Mutating a helical minibinder against an ArnR1-like winged helix-turn-helix protein

The starting design is an 89-residue minibinder that lays its first two helices against a mostly helical surface of the target, an ArnR1-like winged helix-turn-helix domain-containing protein from Thermoprotei (the sequence may cover just one domain). All structures and binding effects here are computed, not measured in a lab.

Target sequence: MKKRSRARIVYDILNHLAFRGSTTITGVSYIARMPYDRAEELVMDLEKRGLVRITKTESGRIVSITDKGLKALEDLEKAIKILEKLGLDTT

Starting binder: NEELEEELGSVKFHLKLFRKARDLQRDAEAAGGDDKAARAKRKETRAMKKNTKRLVLKAARKLLKKAKAAGDKKNIKKAKEIIREVEAN

In silico complex, binder last:
């Protein structure tokens, strides 16, 4: 049973946001395959780093990607591709 | 100009995302179907195309503005070509 690396998990979250625009913290828990509390901590860390924005609405907290997050997604994709080419992909 | 090459790279990244979303949307529309899953897939892919279109146009217009300020005819031409492609589909 192989777990994704944190870098791959962050890539998956940011890629989803780039395509879909936004999601909820529950949505992040599904993408990351994490319990809600862990997904919330991860989202808070991404917001602290400026990669996502959390907006509180009547239906809950909405997570969207920032311009800095889009740049991070670009960089992560390049890094992951390099690691895959070199056979260094560790999950 | 290093700043312009950075902006061009960002535009190319977003153009790749847009082209993927456009192809997914075209495939979902061509597949058709009236069941709930088919309708959801078309709605999903239309939304993905719309969001990625917005992002690539934002990046391309930013490149165009900076290229005009720098007098970079090559990047002006590239930015305009990308905008034309994206706005056409």
């Amino acid at each position: 049973m192989k777990k994704r690396s944190r870098a791959r998990i962050v890539y998956d979250i940011l890629n989803h946001l780039a395509f879909r625009g936004s999601t909820t913290i529950t949505g992040v828990s599904y993408i990351a395959r994490m319990p809600y509390d862990r997904a919330e901590e991860l989202v808070m860390d991404l917001e602290k780093r400026g990669l996502v924005r959390i907006t509180k609405t009547e239906s809950g907290r909405i997570v969207s990607i920032t311009d800095k997050g889009l740049k991070a997604l670009e960089d992560l994709e390049k890094a992951i591709k390099i690691l895959e080419k070199l056979g260094l992909d560790t999950t | 100009n290093e700043e312009l090459e950075e902006e061009l790279g960002s535009v190319k990244f977003h153009l790749k995302l847009f082209r993927k979303a456009r192809d997914l949307q075209r495939d979902a529309e061509a597949a058709g179907g009236d069941d709930k899953a088919a309708r959801a897939k078309r709605k999903e892919t239309r939304a993905m195309k719309k969001n990625t279109k917005r992002l690539v146009l934002k990046a391309a217009r930013k490149l165009l503005k900076k290229a005009k300020a720098a007098g970079d005819k090559k990047n002006i031409k590239k930015a305009k070509e990308i905008i034309r492609e994206v706005e056409a589909n």

Binder residues L17, K20 and A21 on helix 1 and M48 and T52 on helix 2 gather around target F19. Nearby, binder N51 hydrogen bonds to the backbone of target A18, and binder E44 and M48 lie against target R20. Binder F13 rests on target L73 and E74, binder H14 on target L70, and binder L55 on target A18 and L70. Salt bridges join binder E6, K16, E44 and K58 to target K71, E77, R20 and D67 respectively, and binder S10 hydrogen bonds to target E74.

Every mutation is in the binder. Each mutant is built on, and compared with, the best design so far, called the baseline.

1. H14->Y replaces the helix 1 histidine that rests on target L70. Computed binding goes up, and this mutant becomes the baseline. The tyrosine only grazes L70 in this model, and the salt bridge from binder E6 to target K71 is lost, so the contacts do not explain the gain.

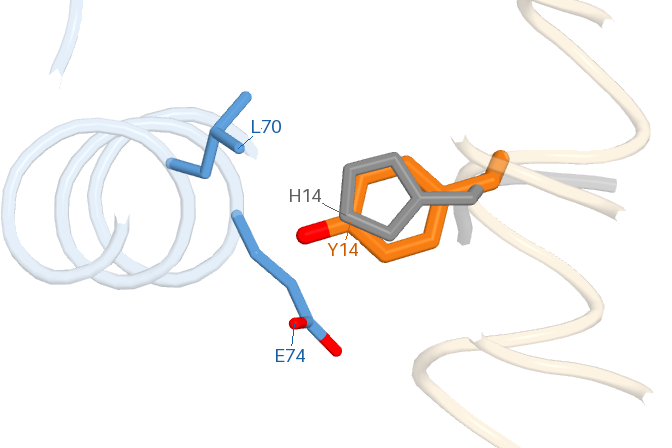
H14->Y beside target L70 and E74, with the old side chain in gray, the new one in orange and target residues in blue. Only one of the repeated predictions is pictured each time, with dashes for its possible hydrogen bonds; the text counts only contacts that most of the models share.

2. Q25->Y changes a helix 1 glutamine that has no consistent contact with the target. The mutation is predicted to be neutral and is not kept. Tyrosine finds no lasting partner either, probably because this position lies outside the interface.

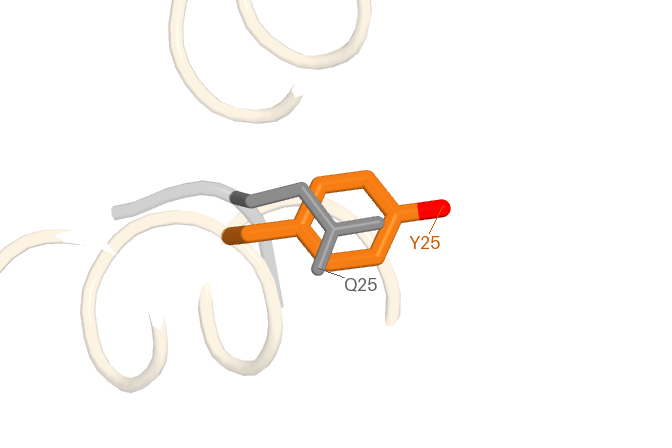
Q25->Y, with no target residue near enough to draw.

3. K16->Q + M48->Q alters both interface helices. Binder K16 forms a salt bridge with target E77 while sitting near the like charge of target K81, and binder M48 lies against target F19 and R20. The mutant is a poorer predicted binder, so the baseline stands. Q16 hydrogen bonds to E77 and Q48 keeps the methionine's neighbors, but binder E44 stops packing against R20. Losing a charge pair or adding polarity beside F19 could each be costly, and this mutant cannot separate them.

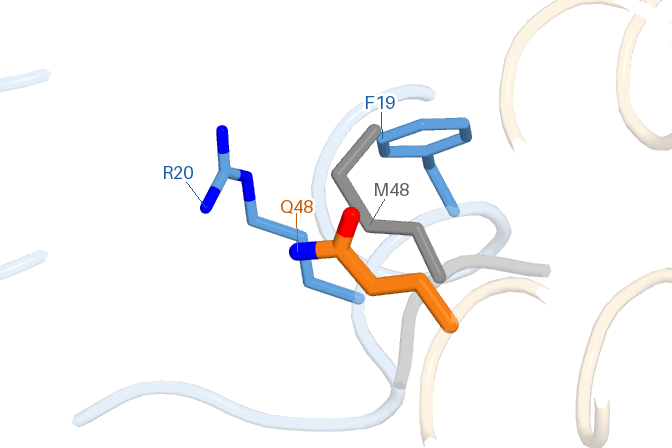
M48->Q with target F19 and R20.

4. A21->G removes a helix 1 methyl group that touches target F19. Predicted binding is about the same, and the alanine stays. Glycine makes only glancing contact with the ring, which suggests that this methyl is a minor part of the packing around F19.

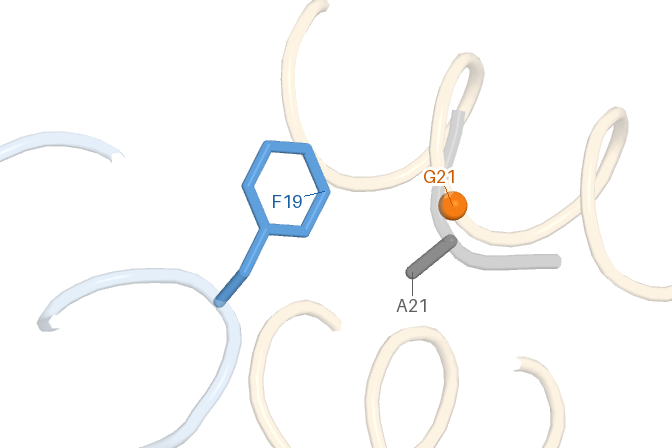
A21->G next to target F19.

5. N51->L swaps the helix 2 asparagine, hydrogen bonded to the backbone of target A18, for a nonpolar residue of similar size. Computed binding goes down sharply, and the mutation is dropped. The binder can no longer be placed reliably on the target. Leucine's side chain cannot hydrogen bond, so it plausibly leaves a polar backbone group covered but without a partner.

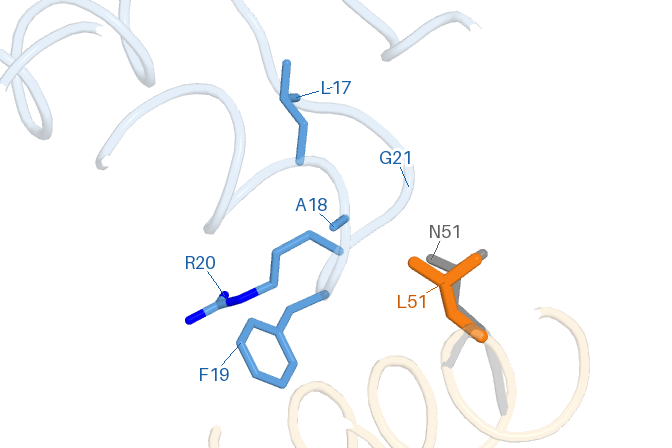
N51->L laid onto the earlier design's pose, with target L17, A18, F19, R20 and G21.

6. L55->I exchanges the helix 2 leucine lying against target A18 and L70 for its isomer. Predicted binding is much stronger, and the baseline now carries Y14 and I55. Isoleucine touches the same two residues, and the salt bridge from binder E6 to target K71 returns. Because isoleucine branches closer to the backbone, it may fit this nonpolar patch more snugly.

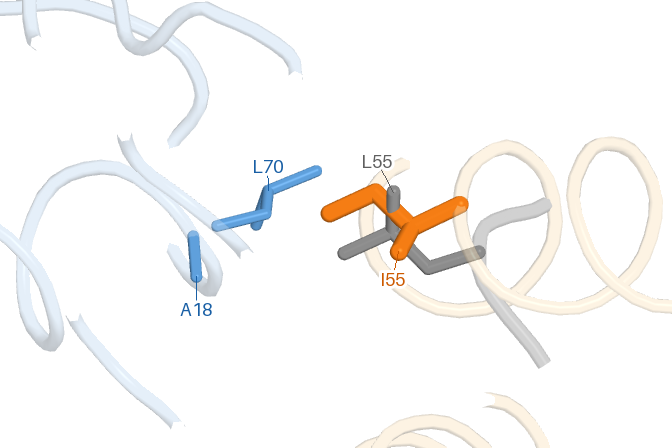
L55->I against target A18 and L70.

7. Y14->E + L17->A changes two helix 1 residues, which in the current baseline pack against target L70 and F19 respectively. The pair is predicted to be strongly deleterious and is not kept. No dependable binding pose emerges. A charge beside L70 and a shorter side chain beside F19 would both be expected to erode hydrophobic packing, though their separate effects are unknown.

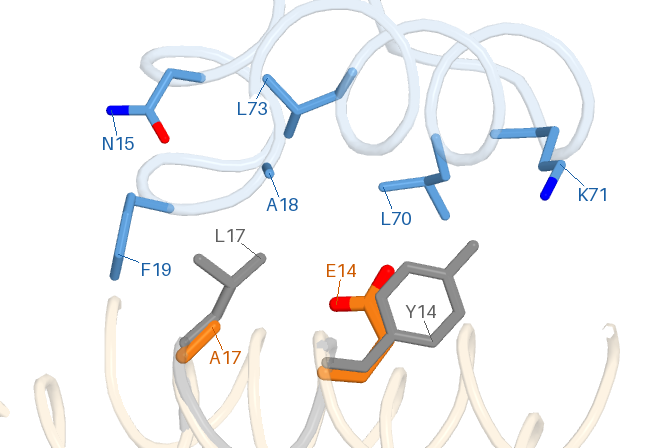
Y14->E + L17->A laid onto the earlier design's pose, with target N15, A18, F19, L70, K71 and L73.

8. F13->R replaces the helix 1 ring that lies across target L73, E74 and E77. The mutant underperforms in silico by a wide margin, so phenylalanine stays. The binder shifts, with R13 pairing with target D67 and lying against target L70 and the like-charged K71. Binder S10 switches to target D67, binder K16 switches to target E74, binder L17 reaches target A18, and binder E6 loses its salt bridge. These new contacts apparently cannot make up for the arrangement that the ring supports.

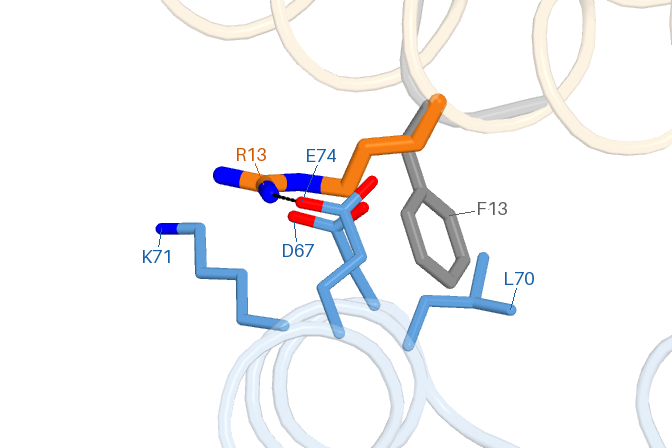
F13->R with the old binder laid onto the new pose, showing target D67, L70, K71 and E74.

9. A21->G comes up again, now with I55 present, and the alanine still touches target F19. Computed binding is essentially unchanged, as is the baseline. Glycine again just brushes the ring, so the methyl looks dispensable in both backgrounds.

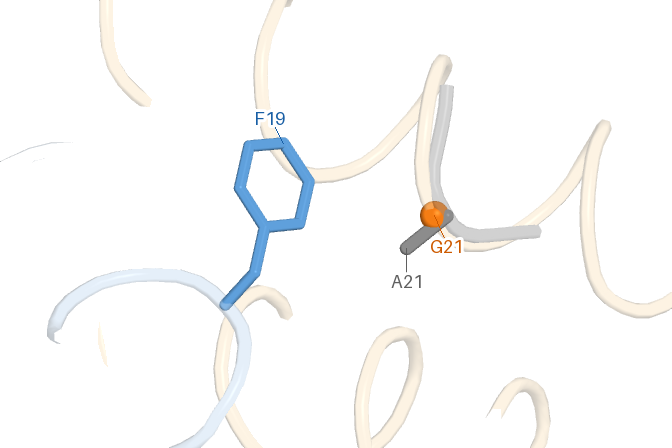
A21->G and the neighboring target F19.

10. N51->F puts an aromatic ring in place of the helix 2 asparagine, which in this baseline hydrogen bonds to the backbone of target F19. Predicted binding is far weaker, and the mutant is set aside. Its placement on the target is uncertain. The ring cannot supply the amide's hydrogen bond and may also crowd the target backbone.

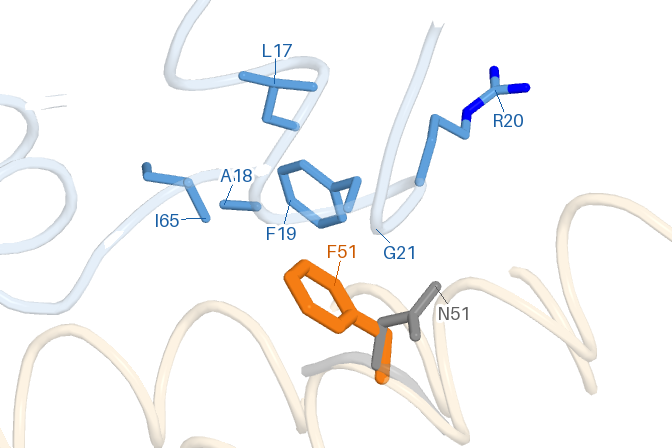
N51->F laid onto the earlier design's pose, with target L17, A18, F19, R20, G21 and I65.

11. A47->G + A79->V changes a helix 2 alanine that grazes target F19 and a helix 3 alanine with no regular target contact. The mutant outperforms the baseline in silico, and both mutations are carried forward. G47 still only skims F19, and V79 gains no partner on the target. The contacts offer no explanation, and neither mutation can be credited alone.

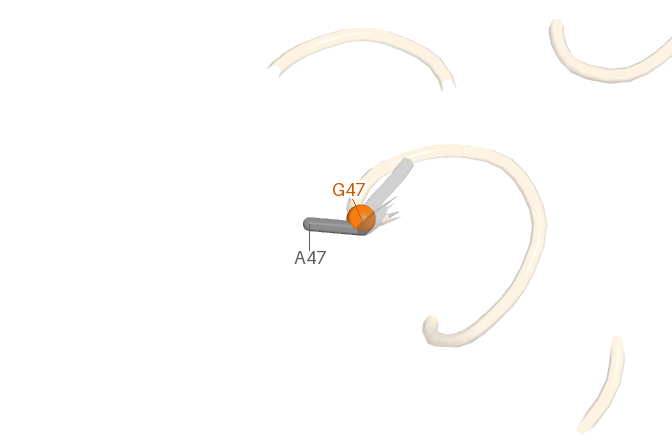
A47->G, with no target residue within drawing distance.

12. N51->W replaces the same helix 2 asparagine, now hydrogen bonded to the backbone of target F19 and R20. This is a much poorer predicted binder, and the baseline holds. There is no trustworthy pose to inspect. Tryptophan has a hydrogen bond donor, but its bulky ring probably cannot present it where the small amide does.

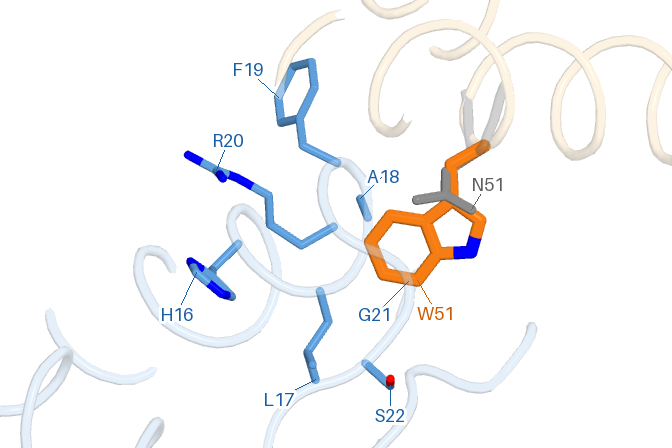
N51->W laid onto the earlier design's pose, with target H16 through S22.

13. N51->I puts a branched aliphatic residue in place of the amide that binds the backbone of target F19 and R20. Computed binding goes down steeply, and asparagine is retained. Again the binder has no well-defined placement. With leucine, phenylalanine, tryptophan and isoleucine all behaving alike, lost hydrogen bonding is a likelier common cause than size alone.

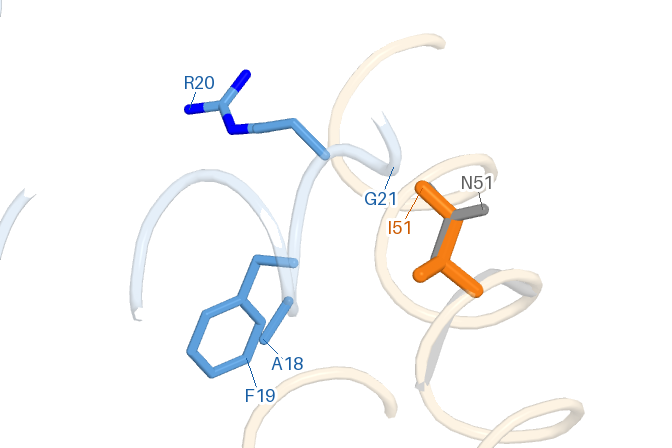
N51->I laid onto the earlier design's pose, with target A18, F19, R20 and G21.

14. F13->K + L17->I changes the helix 1 ring covering target L73, E74 and E77, along with the leucine against target F19. Predicted binding is much weaker, and neither mutation is kept. The modelled complex is too uncertain to read contacts from. Losing the ring is a reasonable suspect given mutant 8, but L17->I may contribute too.

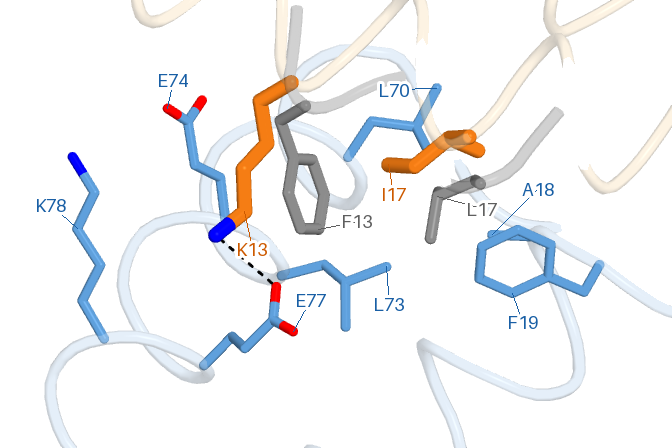
F13->K + L17->I with target A18, F19, L70, L73, E74, E77 and K78.

15. I55->L restores the original helix 2 residue where isoleucine contacts target A18 and L70. The reversion is predicted to be deleterious, so I55 stays. Leucine reaches the same partners, which agrees with mutant 6 and suggests that side-chain shape makes the difference.

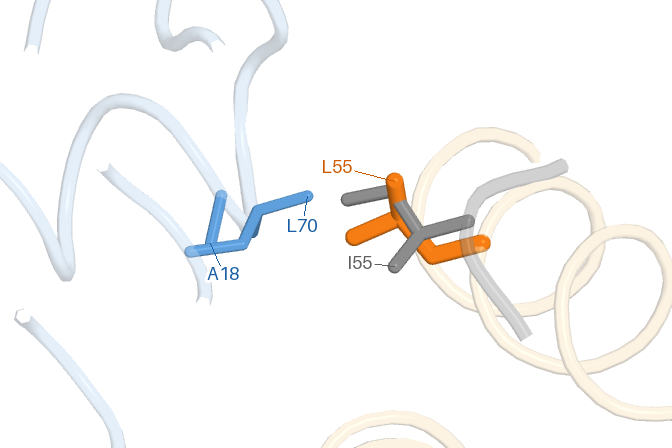
I55->L between target A18 and L70.

16. E44->D shortens the helix 2 glutamate that both lies along target R20 and forms a salt bridge with it. The mutant performs about the same in silico, and the baseline keeps E44. Aspartate preserves the salt bridge without the packing, so that extra contact seems to add little.

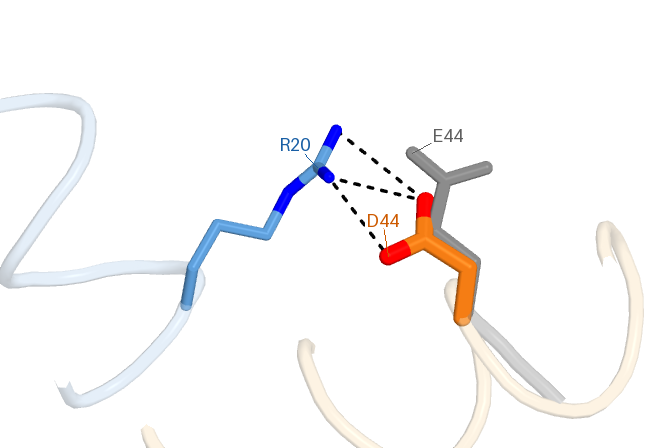
E44->D facing target R20.

17. F13->H puts a smaller, more polar ring at the helix 1 position spanning target L73, E74 and E77. Computed binding goes down a long way, and the mutation is discarded. Histidine still touches L73 and E74, and it hydrogen bonds to E77. Taken with the arginine and lysine mutants, this suggests that the site prefers a nonpolar surface over the leucine and the glutamates' carbon stems, despite the nearby charges.

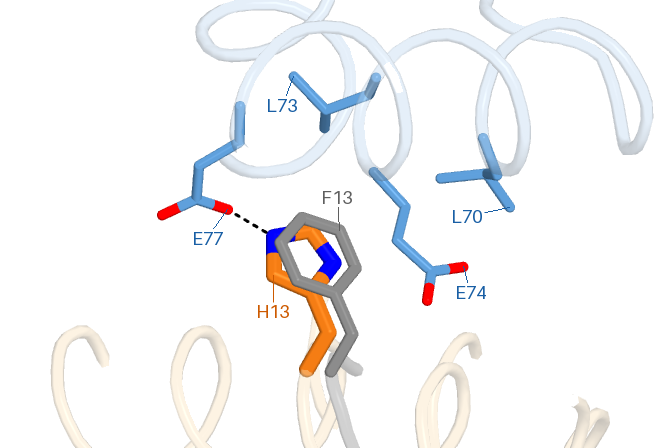
F13->H with target L70, L73, E74 and E77.

18. S10->D + K16->I changes two polar residues on helix 1. The serine hydrogen bonds to target E74, and the lysine pairs with target E77 near target K81. The mutant is a far poorer predicted binder and is not adopted. D10 gains a salt bridge to target K71 but sits near the negative E74, while I16 has no stable target contact. Repulsion, the lost pairing with E77, or both could be responsible.

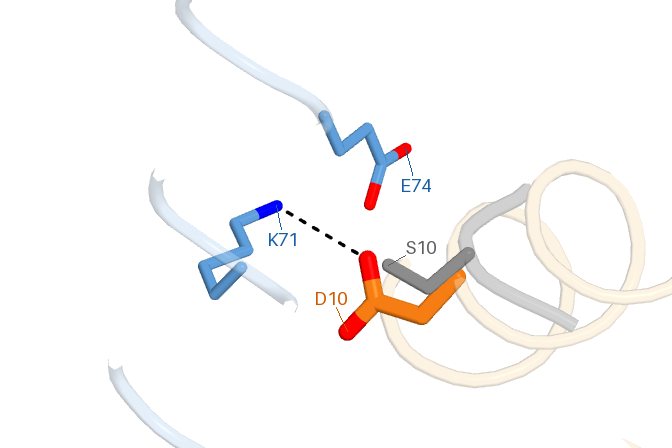
S10->D near target K71 and E74.

The best design overall is mutant 11, which carries H14->Y + A47->G + L55->I + A79->V. It is a much better predicted binder than the starting design, and its interface is modelled with confidence.

Final binder: NEELEEELGSVKFYLKLFRKARDLQRDAEAAGGDDKAARAKRKETRGMKKNTKRIVLKAARKLLKKAKAAGDKKNIKKVKEIIREVEAN

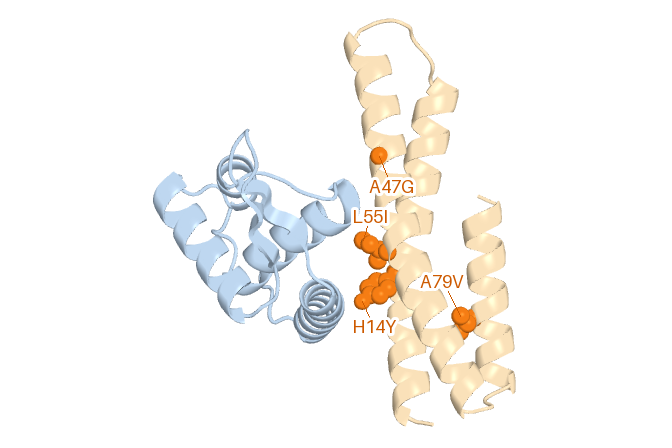
The whole final complex, with the target in pale blue, the binder in pale orange and side chains that differ from the start as orange spheres.

For this target, the predictions favor hydrophobic packing combined with a well-placed polar anchor. On the binder, that means phenylalanine at 13 over target L73, E74 and E77, and asparagine at 51 to hydrogen bond to the target backbone around F19 and R20. Isoleucine is preferred to leucine at binder position 55, against target A18 and L70, and tyrosine to histidine at 14, beside L70. Binder L17, K20, M48 and T52 supply the surface around target F19, although none is tested alone.

Around that core, the favored design keeps binder S10 opposite target E74, and binder K16, E44 and K58 paired with target E77, R20 and D67 respectively. Binder position 44 accepts either acid, 21 tolerates glycine, and 25 tolerates tyrosine. The predictions argue most clearly against hydrophobic or aromatic residues at 51 and basic or polar ones at 13. On the less direct evidence of double mutants, they also discourage thinning the nonpolar cover on target F19 and L70, placing an acid beside target E74, or giving up the lysine opposite target E77.